The target is a DUF305 domain-containing protein from Streptosporangiaceae.

Target sequence: MPSPSANAADVLFMQDMIVHHRQALDMSDLAPTRAASDGVKRMAARINDTQGPEISAMTHWLEQQGQRLPEHHQLEEHHDMPGMATPEQLDALRKATGADFDRLFVQLMIAHHMGAITMAADEMEKGSHVTVQELAQDISVTQTAEVNRLRQLQP

Starting nanobody, numbered sequentially along the chain: EVQLVESGGGVVQPGGSLRLSCAASGSDLKVLLMYWYRQAAGIERELIATINRRGRTYYVDSVKGRFTISRDNSENTMYLQMNSLRAEDTGLYYCAAIARSRGTYGTYWGQGTLVTVSS

The predicted pose of the binder on its target:
């Protein structure tokens, strides 16, 4: 039986995944004004609709555990988590429009999703708290499906 | 190297049953999450069920109550018991896994096994 108490892996996963998710939202927020393809716009909206509430849930869980929330400004300087876009890649995405935006968004978001799946695998292996384990599984399920859809959007 | 091998596909009448298997192999292998996907002709591959190493399952609504996923961690093997099969269940069934092998996490896919439900 899983322990009702969180362990260090659970806490780190929640802290890191909030930062990871916020970058996905930053990229997705660019799509309404920059993307050419309806498919890319719909994928970006789907990501916002899914990952926004997940950030809220993870934030709430950390607060209930009495744990520190990640600092917001760290998003721009922490690209060492699996699949994070670098500052240079984010700058390129911000400057892109049309088909160039679509191509780069899909490429960066696939890598980003694969990174999240890796982080979720680590939590599934090392974590103990049932809520965190269930979230890691849910993230894995959802983002694997999204990678498949993103690959279908690649030129 | 990590390999996933599916088996158990075949031709069956509507209302019938099939049991699919997926065996995972590799060096220092720990399988964390296993999936079944299916792909019907002309449509996107869809996730249908998952199971983690602690036995926690997920099913999409279209198969809930008819399909049962299970796994044997001692043999790194996953099963999909498919009952009350319908024509819309026809497709190529893929096994996928998230696993750690030799200290590295990865996502791995099998080549698929064909299920045909026809009268």
């Amino acid at each position: 039986m899983p322990s009702p108490s969180a362990n260090a892996a659970d806490v780190l996963f929640m802290q890191d995944m909030i930062v990871h998710h916020r970058q996905a939202l930053d990229m997705s927020d660019l799509a309404p004004t920059r993307a050419a393809s309806d498919g890319v716009k719909r994928m970006a909206a789907r990501i916002n609709d899914t990952q926004g509430p997940e950030i809220s849930a993870m934030t709430h869980w950390l607060e209930q555990q009495g744990q520190r929330l990640p600092e917001h400004h760290q998003l721009e300087e922490h690209h060492d988590m699996p699949g994070m876009a670098t500052p240079e890649q984010l700058d390129a995405l911000r400057k892109a429009t049309g088909a160039d935006f679509d191509r780069l968004f899909v490429q960066l978001m696939i890598a980003h999703h694969m990174g999240a799946i890796t982080m979720a695998a680590d939590e599934m292996e090392k974590g103990s708290h049932v809520t965190v384990q269930e979230l890691a599984q849910d993230i894995s399920v959802t983002q694997t499906a999204e990678v498949n859809r993103l690959r279908q959007l690649q030129p | 190297e990590v390999q996933l091998v599916e088996s158990g596909g075949g031709v069956v009448q509507p209302g019938g049953s099939l049991r699919l298997s997926c065996a995972a192999s590799g060096s220092d292998l720990k399988v964390l999450l296993m999936y079944w996907y299916r792909q019907a002709a002309g449509i996107e591959r869809e996730l249908i069920a998952t199971i983690n190493r602690r036995g926690r399952t997920y099913y999409v609504d279209s198969v809930k109550g008819r399909f049962t996923i299970s796994r044997d961690n001692s043999e790194n093997t996953m099963y999909l018991q498919m009952n009350s099969l319908r024509a819309e269940d026809t497709g190529l069934y893929y096994c996928a896994a998230i696993a750690r092998s030799r200290g590295t996490y990865g996502t791995y896919w099998g080549q698929g096994t064909l299920v045909t439900v026809s009268s």

All the structures and outcomes here are computed predictions, and none has been tested experimentally.

## Design 1: positions 54 and 100

With the binder's arginine 54 changed to glycine and arginine 100 to glutamate, the predicted strength of binding shrank. The replacements took positive charge out of CDR2 and reversed a charge in CDR3. Neither this variant nor the starting nanobody could be placed reliably on the target, so no contact explained the loss. The start remained the current lead.

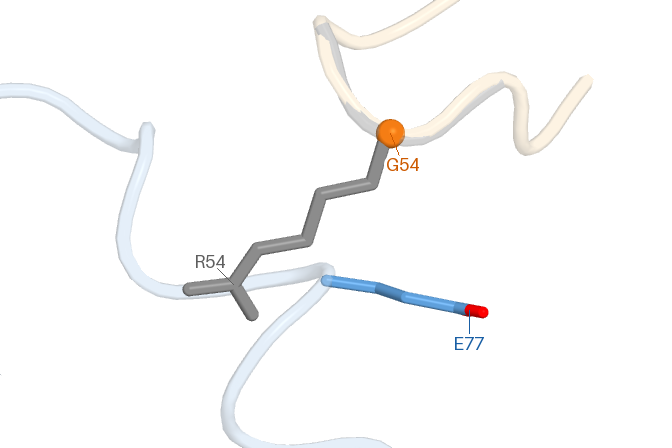
Arginine 54 (gray) to glycine (orange) with target Glu77 (blue), the old binder superposed on the new pose. Each close-up shows one of several predicted models, with close polar atoms joined by dashes; some don't hold up in repeat predictions, and the text doesn't count them.

## Design 2: positions 32 and 52

Changing leucine 32 to phenylalanine and asparagine 52 to tyrosine gave a seemingly weaker binder in the model, and neither replacement was kept. Both put aromatic rings where smaller side chains had been, in CDR1 and CDR2 respectively. Crowding was conceivable, but the binding mode remained too uncertain to tell.

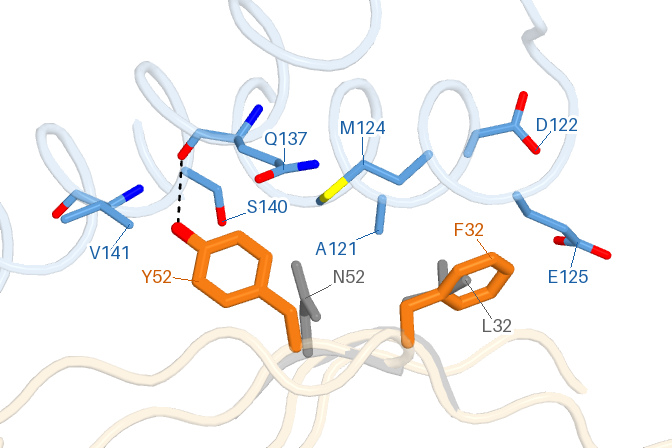
Asparagine 52 to tyrosine and leucine 32 to phenylalanine with target Ala121, Met124 and Gln137, the old binder superposed on the new pose.

## Design 3: positions 52 and 107

Asparagine 52 to alanine with threonine 107 to leucine was predicted to enhance affinity, and this became the current lead. The nanobody now settled on a helical face of the target, its Ala52 against target Met124 and its Leu107, in CDR3, against target Met114. Leucine offers a methionine more nonpolar surface than threonine does, which plausibly helped, although the two replacements were not separated.

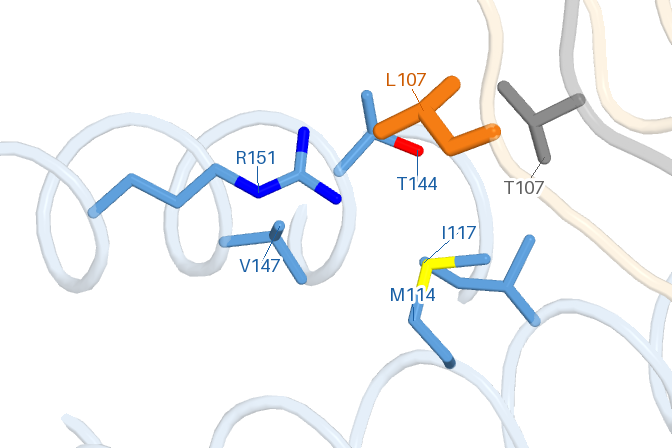
Threonine 107 to leucine with target Met114, Ile117 and Thr144.

## Design 4: positions 33 and 52

When leucine 33 to tryptophan and alanine 52 to methionine were introduced into the current lead, predicted binding was greatly weakened. The binder's Leu33, in CDR1, had rested on target Ala121 and Met124, sharing the latter with Ala52. With both enlarged, the complex lost its defined arrangement, perhaps for lack of room around that methionine.

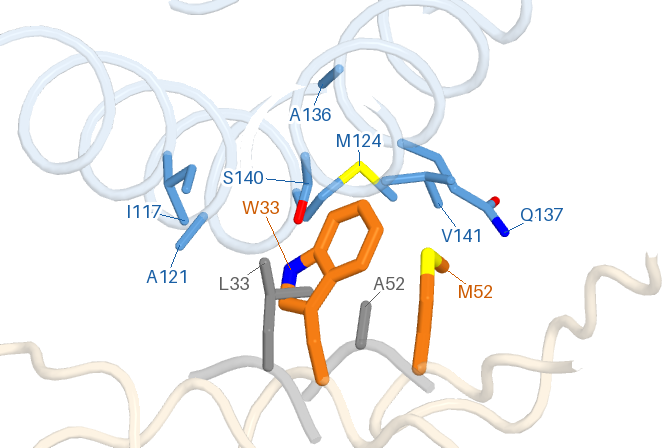
Leucine 33 to tryptophan and alanine 52 to methionine with target Ala121, Met124 and Gln137.

## Design 5: positions 98 and 107

For the variant taking isoleucine 98 to leucine and leucine 107 to glutamine, computed binding strength fell sharply. These CDR3 residues had covered target Ile117 and Met114 respectively, and without them no dependable placement emerged. Either the altered branching at 98 or the polar amide at 107 could have spoiled the fit to this hydrophobic patch.

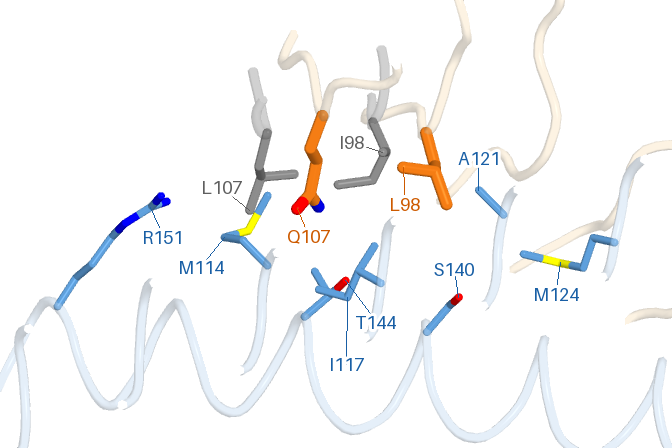
Isoleucine 98 to leucine and leucine 107 to glutamine with target Met114 and Ile117.

## Design 6: positions 30 and 57

Modelled with lysine 30 changed to histidine and threonine 57 to tyrosine, the nanobody appeared a weaker binder than the current lead. Its Lys30 had formed a salt bridge with target Glu125, and its Thr57 had grazed target Gln137; neither successor held a steady contact. Binder Leu32 also came off target Ala121, and binder Tyr35 and Tyr37 off target Thr144. New hydrogen bonds from CDR2 arginines to target Met124 and Glu125 apparently did not compensate.

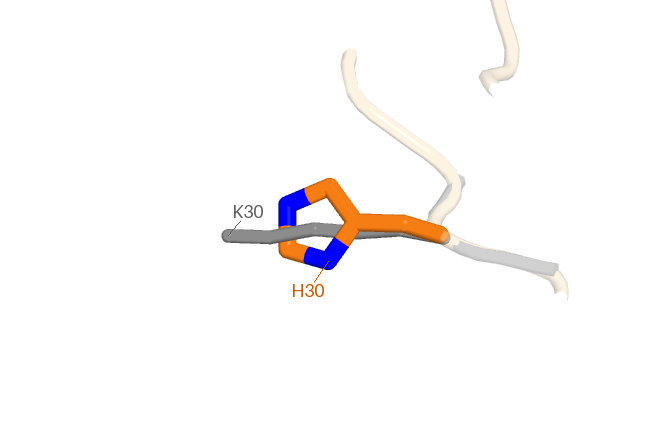
Lysine 30 to histidine, the old binder superposed on the new pose, with no target residue near enough to draw.

## Design 7: positions 32 and 98

Leucine 32 to phenylalanine with isoleucine 98 to valine was predicted to reduce affinity relative to the current lead. The binder's Leu32 had lain against target Ala121 and its Ile98 against target Ile117, whereas the variant's position was uncertain. A ring may have been too bulky so close to the helix, but this pair could not establish that.

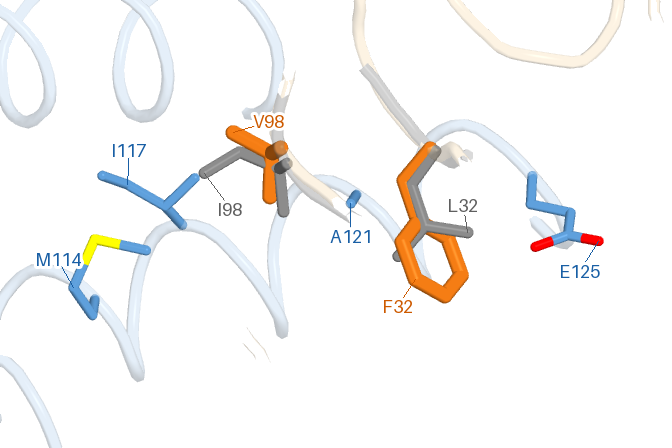
Isoleucine 98 to valine and leucine 32 to phenylalanine with target Ile117, Ala121 and Glu125.

## Design 8: position 98

When isoleucine 98 to serine was introduced alone, modelled binding was much weaker, leaving design 3 as the current lead. Isoleucine had nestled against target Ile117; with serine, the nanobody found no convincing seat. I would infer that a small polar side chain cannot supply the hydrophobic cover this spot needs.

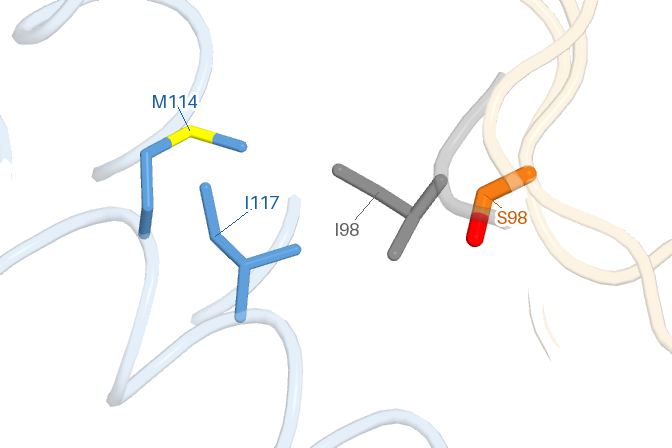
Isoleucine 98 to serine with target Met114 and Ile117.

## Design 9: position 54

For the arginine 54 to glutamine variant, predicted binding strength grew greatly, making it the current lead. In CDR2, Arg54 had leaned on target Glu125 and hydrogen bonded to the target backbone at Met124, Glu125 and Gly127. Glutamine merely brushed target Gln133, so its own contacts did not explain the gain.

The whole nanobody shifted, however. Its Lys30 and Leu32 gained packing against target Glu125, and its Leu33 traded target Ala121 for Gln137, while its Leu47 and Tyr58 left target Val141 and Gln137 respectively. The arginine may have held the binder in a less favorable orientation.

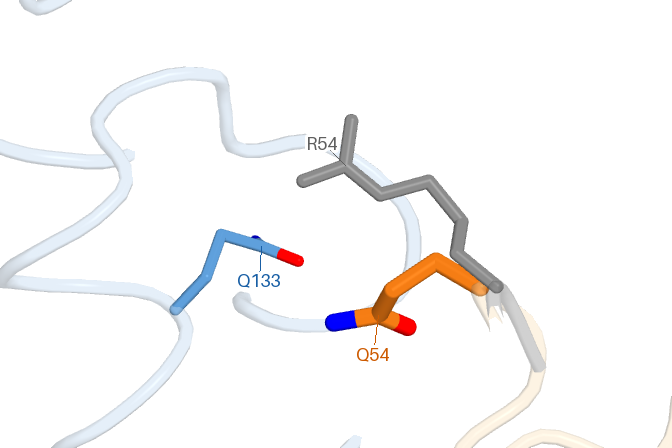
Arginine 54 to glutamine with target Gln133, the old binder superposed on the new pose.

## Design 10: positions 52 and 58

Changing alanine 52 to asparagine and tyrosine 58 to leucine gave a seemingly stronger binder in the model, which became the current lead. Where alanine had only skimmed target Gln137, asparagine packed against it and formed a hydrogen bond, a natural pairing of amides. The binder's Tyr58 had lacked a steady partner, and Leu58 just reached target Asp138.

Binder Arg53 and Arg56 gained hydrogen bonds to the target backbone at Met124 and Glu134 respectively, though binder Lys30 lost its salt bridge. The contacts pointed toward Asn52, but its contribution was not isolated.

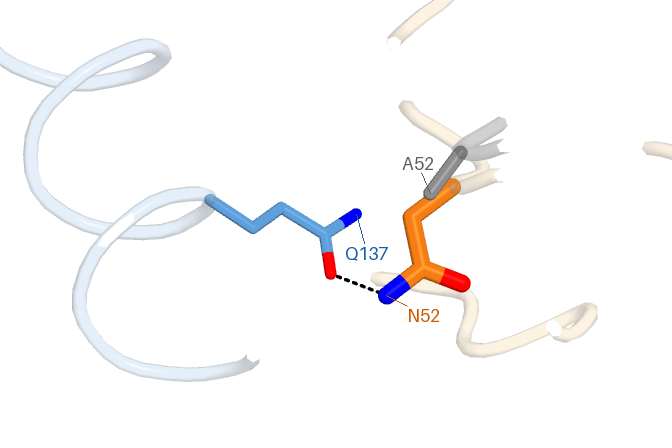
Alanine 52 to asparagine with target Gln137.

## Design 11: positions 52 and 53

Asparagine 52 to serine with arginine 53 to leucine was predicted to preserve affinity, and the current lead stood. These CDR2 positions gave up their hydrogen bonds to target Gln137 and the Met124 backbone, so neither bond seemed essential. New packing of binder Tyr37 on target Thr144, and binder Arg56 on target Gln137, may have offset the losses.

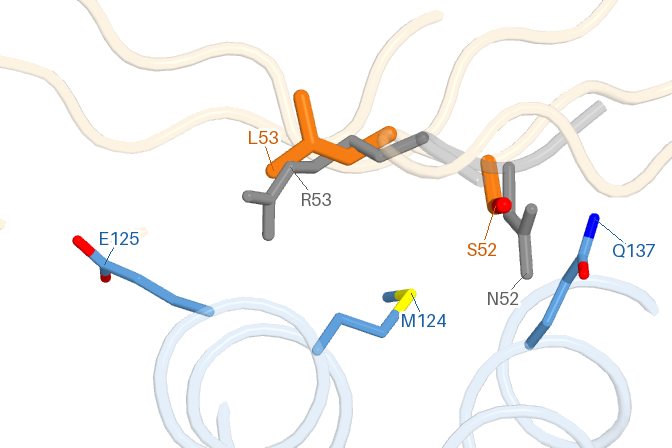
Asparagine 52 to serine and arginine 53 to leucine with target Met124, Glu125 and Gln137.

## Design 12: positions 33 and 52

When leucine 33 to isoleucine and asparagine 52 to phenylalanine were introduced, computed binding was severely weakened. The ring spread over target Met124, Gln137 and Ser140 but could not make asparagine's hydrogen bond. Binder residue 33 left target Met124 and Gln137 for glancing contact with Ile117 and Ser140, and binder Lys30, Leu32 and Thr50 also lost packing. The ring may have won its place at its neighbors' expense.

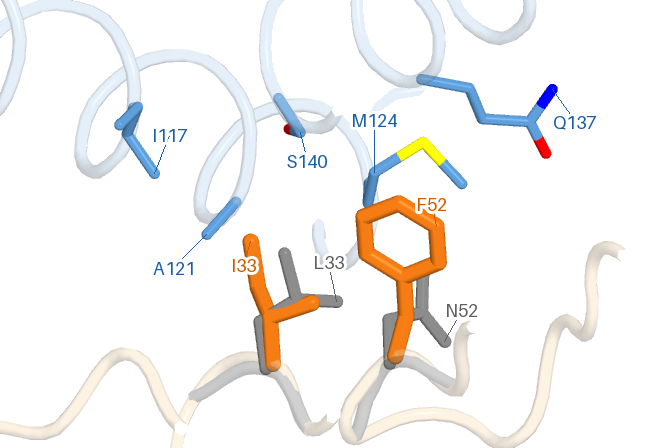
Leucine 33 to isoleucine and asparagine 52 to phenylalanine with target Met124, Gln137 and Ser140, the old binder superposed on the new pose.

## Design 13: positions 33 and 107

With leucine 33 changed to tyrosine and leucine 107 to threonine, expected binding strength dropped steeply. The binder's Leu33 had sat against target Met124 and Gln137, and its Leu107 against target Met114 and Thr144. No well-defined complex remained, which could reflect excess bulk at 33, lost nonpolar surface at 107, or both.

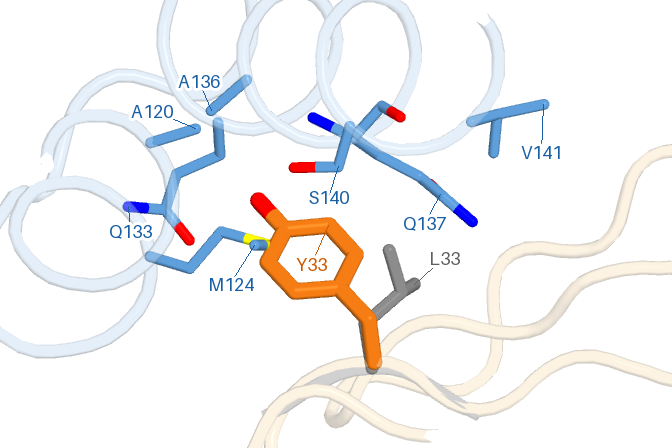
Leucine 33 to tyrosine with target Met124, Gln137 and Ser140, the variant superposed on the earlier design's pose.

## Design 14: position 35

The tyrosine 35 to threonine variant, modelled on the target, seemed no different as a binder and was not carried forward. The CDR1 tyrosine had packed against target Val141 and Thr144 and hydrogen bonded to Thr144 and the Ser140 backbone; threonine kept only Val141. Other binder residues perhaps compensated, as Tyr37 met target Thr144, Leu47 met target Val141, and Lys30 regained its salt bridge to target Glu125.

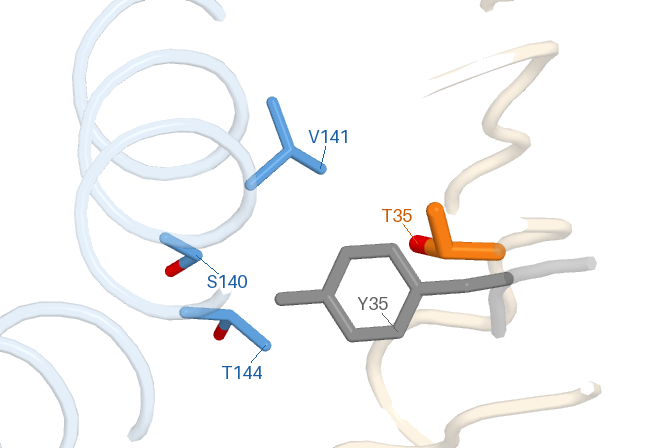
Tyrosine 35 to threonine with target Ser140, Val141 and Thr144.

## Design 15: positions 29 and 33

Leucine 29 to isoleucine with leucine 33 to isoleucine was predicted to reduce affinity greatly, and the binding mode became uncertain. In the current lead, Leu29 had no lasting target contact, whereas Leu33 engaged target Met124 and Gln137. Together with design 12, this suggested that branching next to the backbone suits position 33 poorly, although Ile29 might also have distorted CDR1.

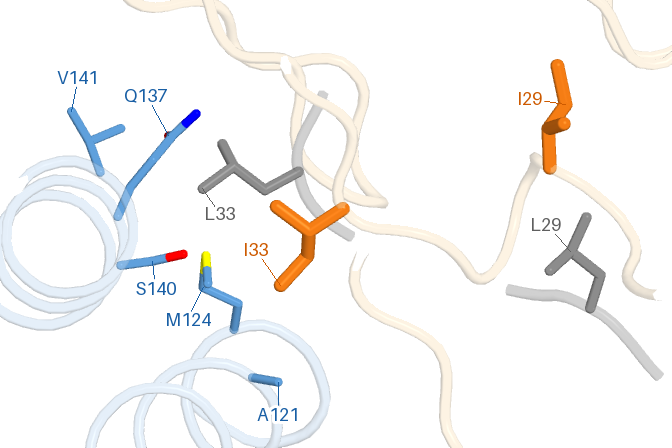
Leucine 33 to isoleucine and leucine 29 to isoleucine with target Ala121, Met124 and Gln137.

## Design 16: positions 54 and 98

When glutamine 54 to valine and isoleucine 98 to valine were introduced, predicted binding was essentially unchanged, and the current lead was retained. Binder position 54 lost only a faint contact with target Gln133. Its Val98 no longer reached target Ala121 but still covered Ile117, apparently the contact that mattered. That tolerance made phenylalanine 32 the likelier problem in design 7, albeit in a different background.

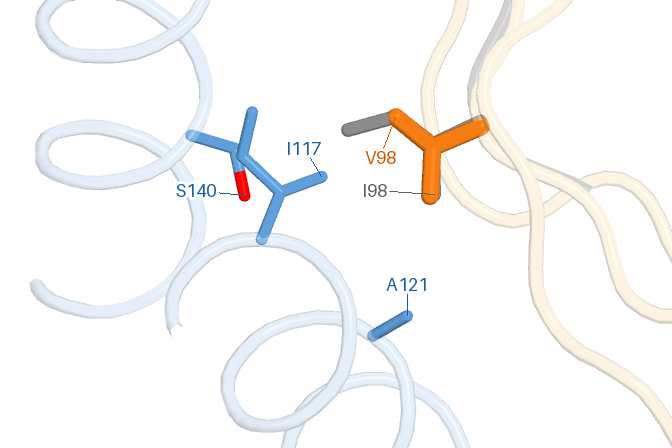
Isoleucine 98 to valine with target Ile117, Ala121 and Ser140.

## What the predictions favor

Design 10 was the best overall, with predicted binding far stronger than the start's. Its net replacements were arginine 54 to glutamine, tyrosine 58 to leucine and threonine 107 to leucine, position 52 having returned to asparagine.

Final sequence: EVQLVESGGGVVQPGGSLRLSCAASGSDLKVLLMYWYRQAAGIERELIATINRQGRTLYVDSVKGRFTISRDNSENTMYLQMNSLRAEDTGLYYCAAIARSRGTYGLYWGQGTLVTVSS

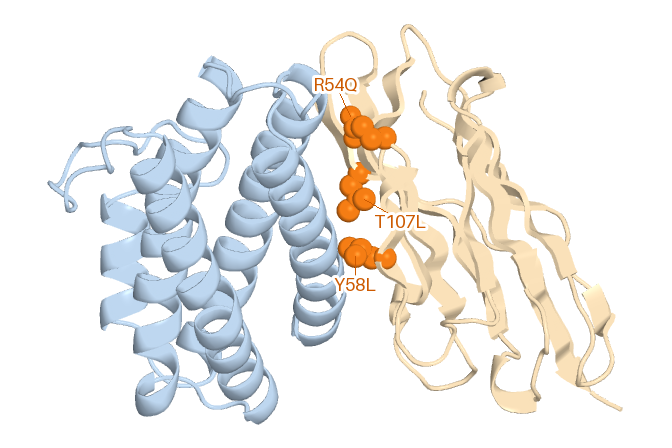
The final complex, with the target pale blue, the binder pale orange and side chains differing from the start as orange spheres.

The predictions favored aliphatic side chains fitted to the target's helices: Leu107 on target Met114 and Thr144, isoleucine or valine at 98 on target Ile117, Leu32 on target Ala121 and Met124, and Leu33 on target Met124 and Gln137. Position 52 did best when small, and 54 with neutral glutamine or valine.

Polar contacts surrounded this core, though their individual worth was not established. Binder Arg56 paired with target Glu134 and Asp138, binder Arg100 with target Glu125, and framework Glu44 with target Arg149, while binder Tyr105 hydrogen bonded to target Asp122 and Glu125. The hydrogen bonds from binder positions 35, 52 and 53 appeared dispensable.

The clearest things to avoid in the binder were serine at 98 and arginine at 54. On the weaker evidence of paired replacements, the predictions also disfavored aromatic rings at 32, rings or isoleucine at 33, bulky residues at 52, and polar ones at 107.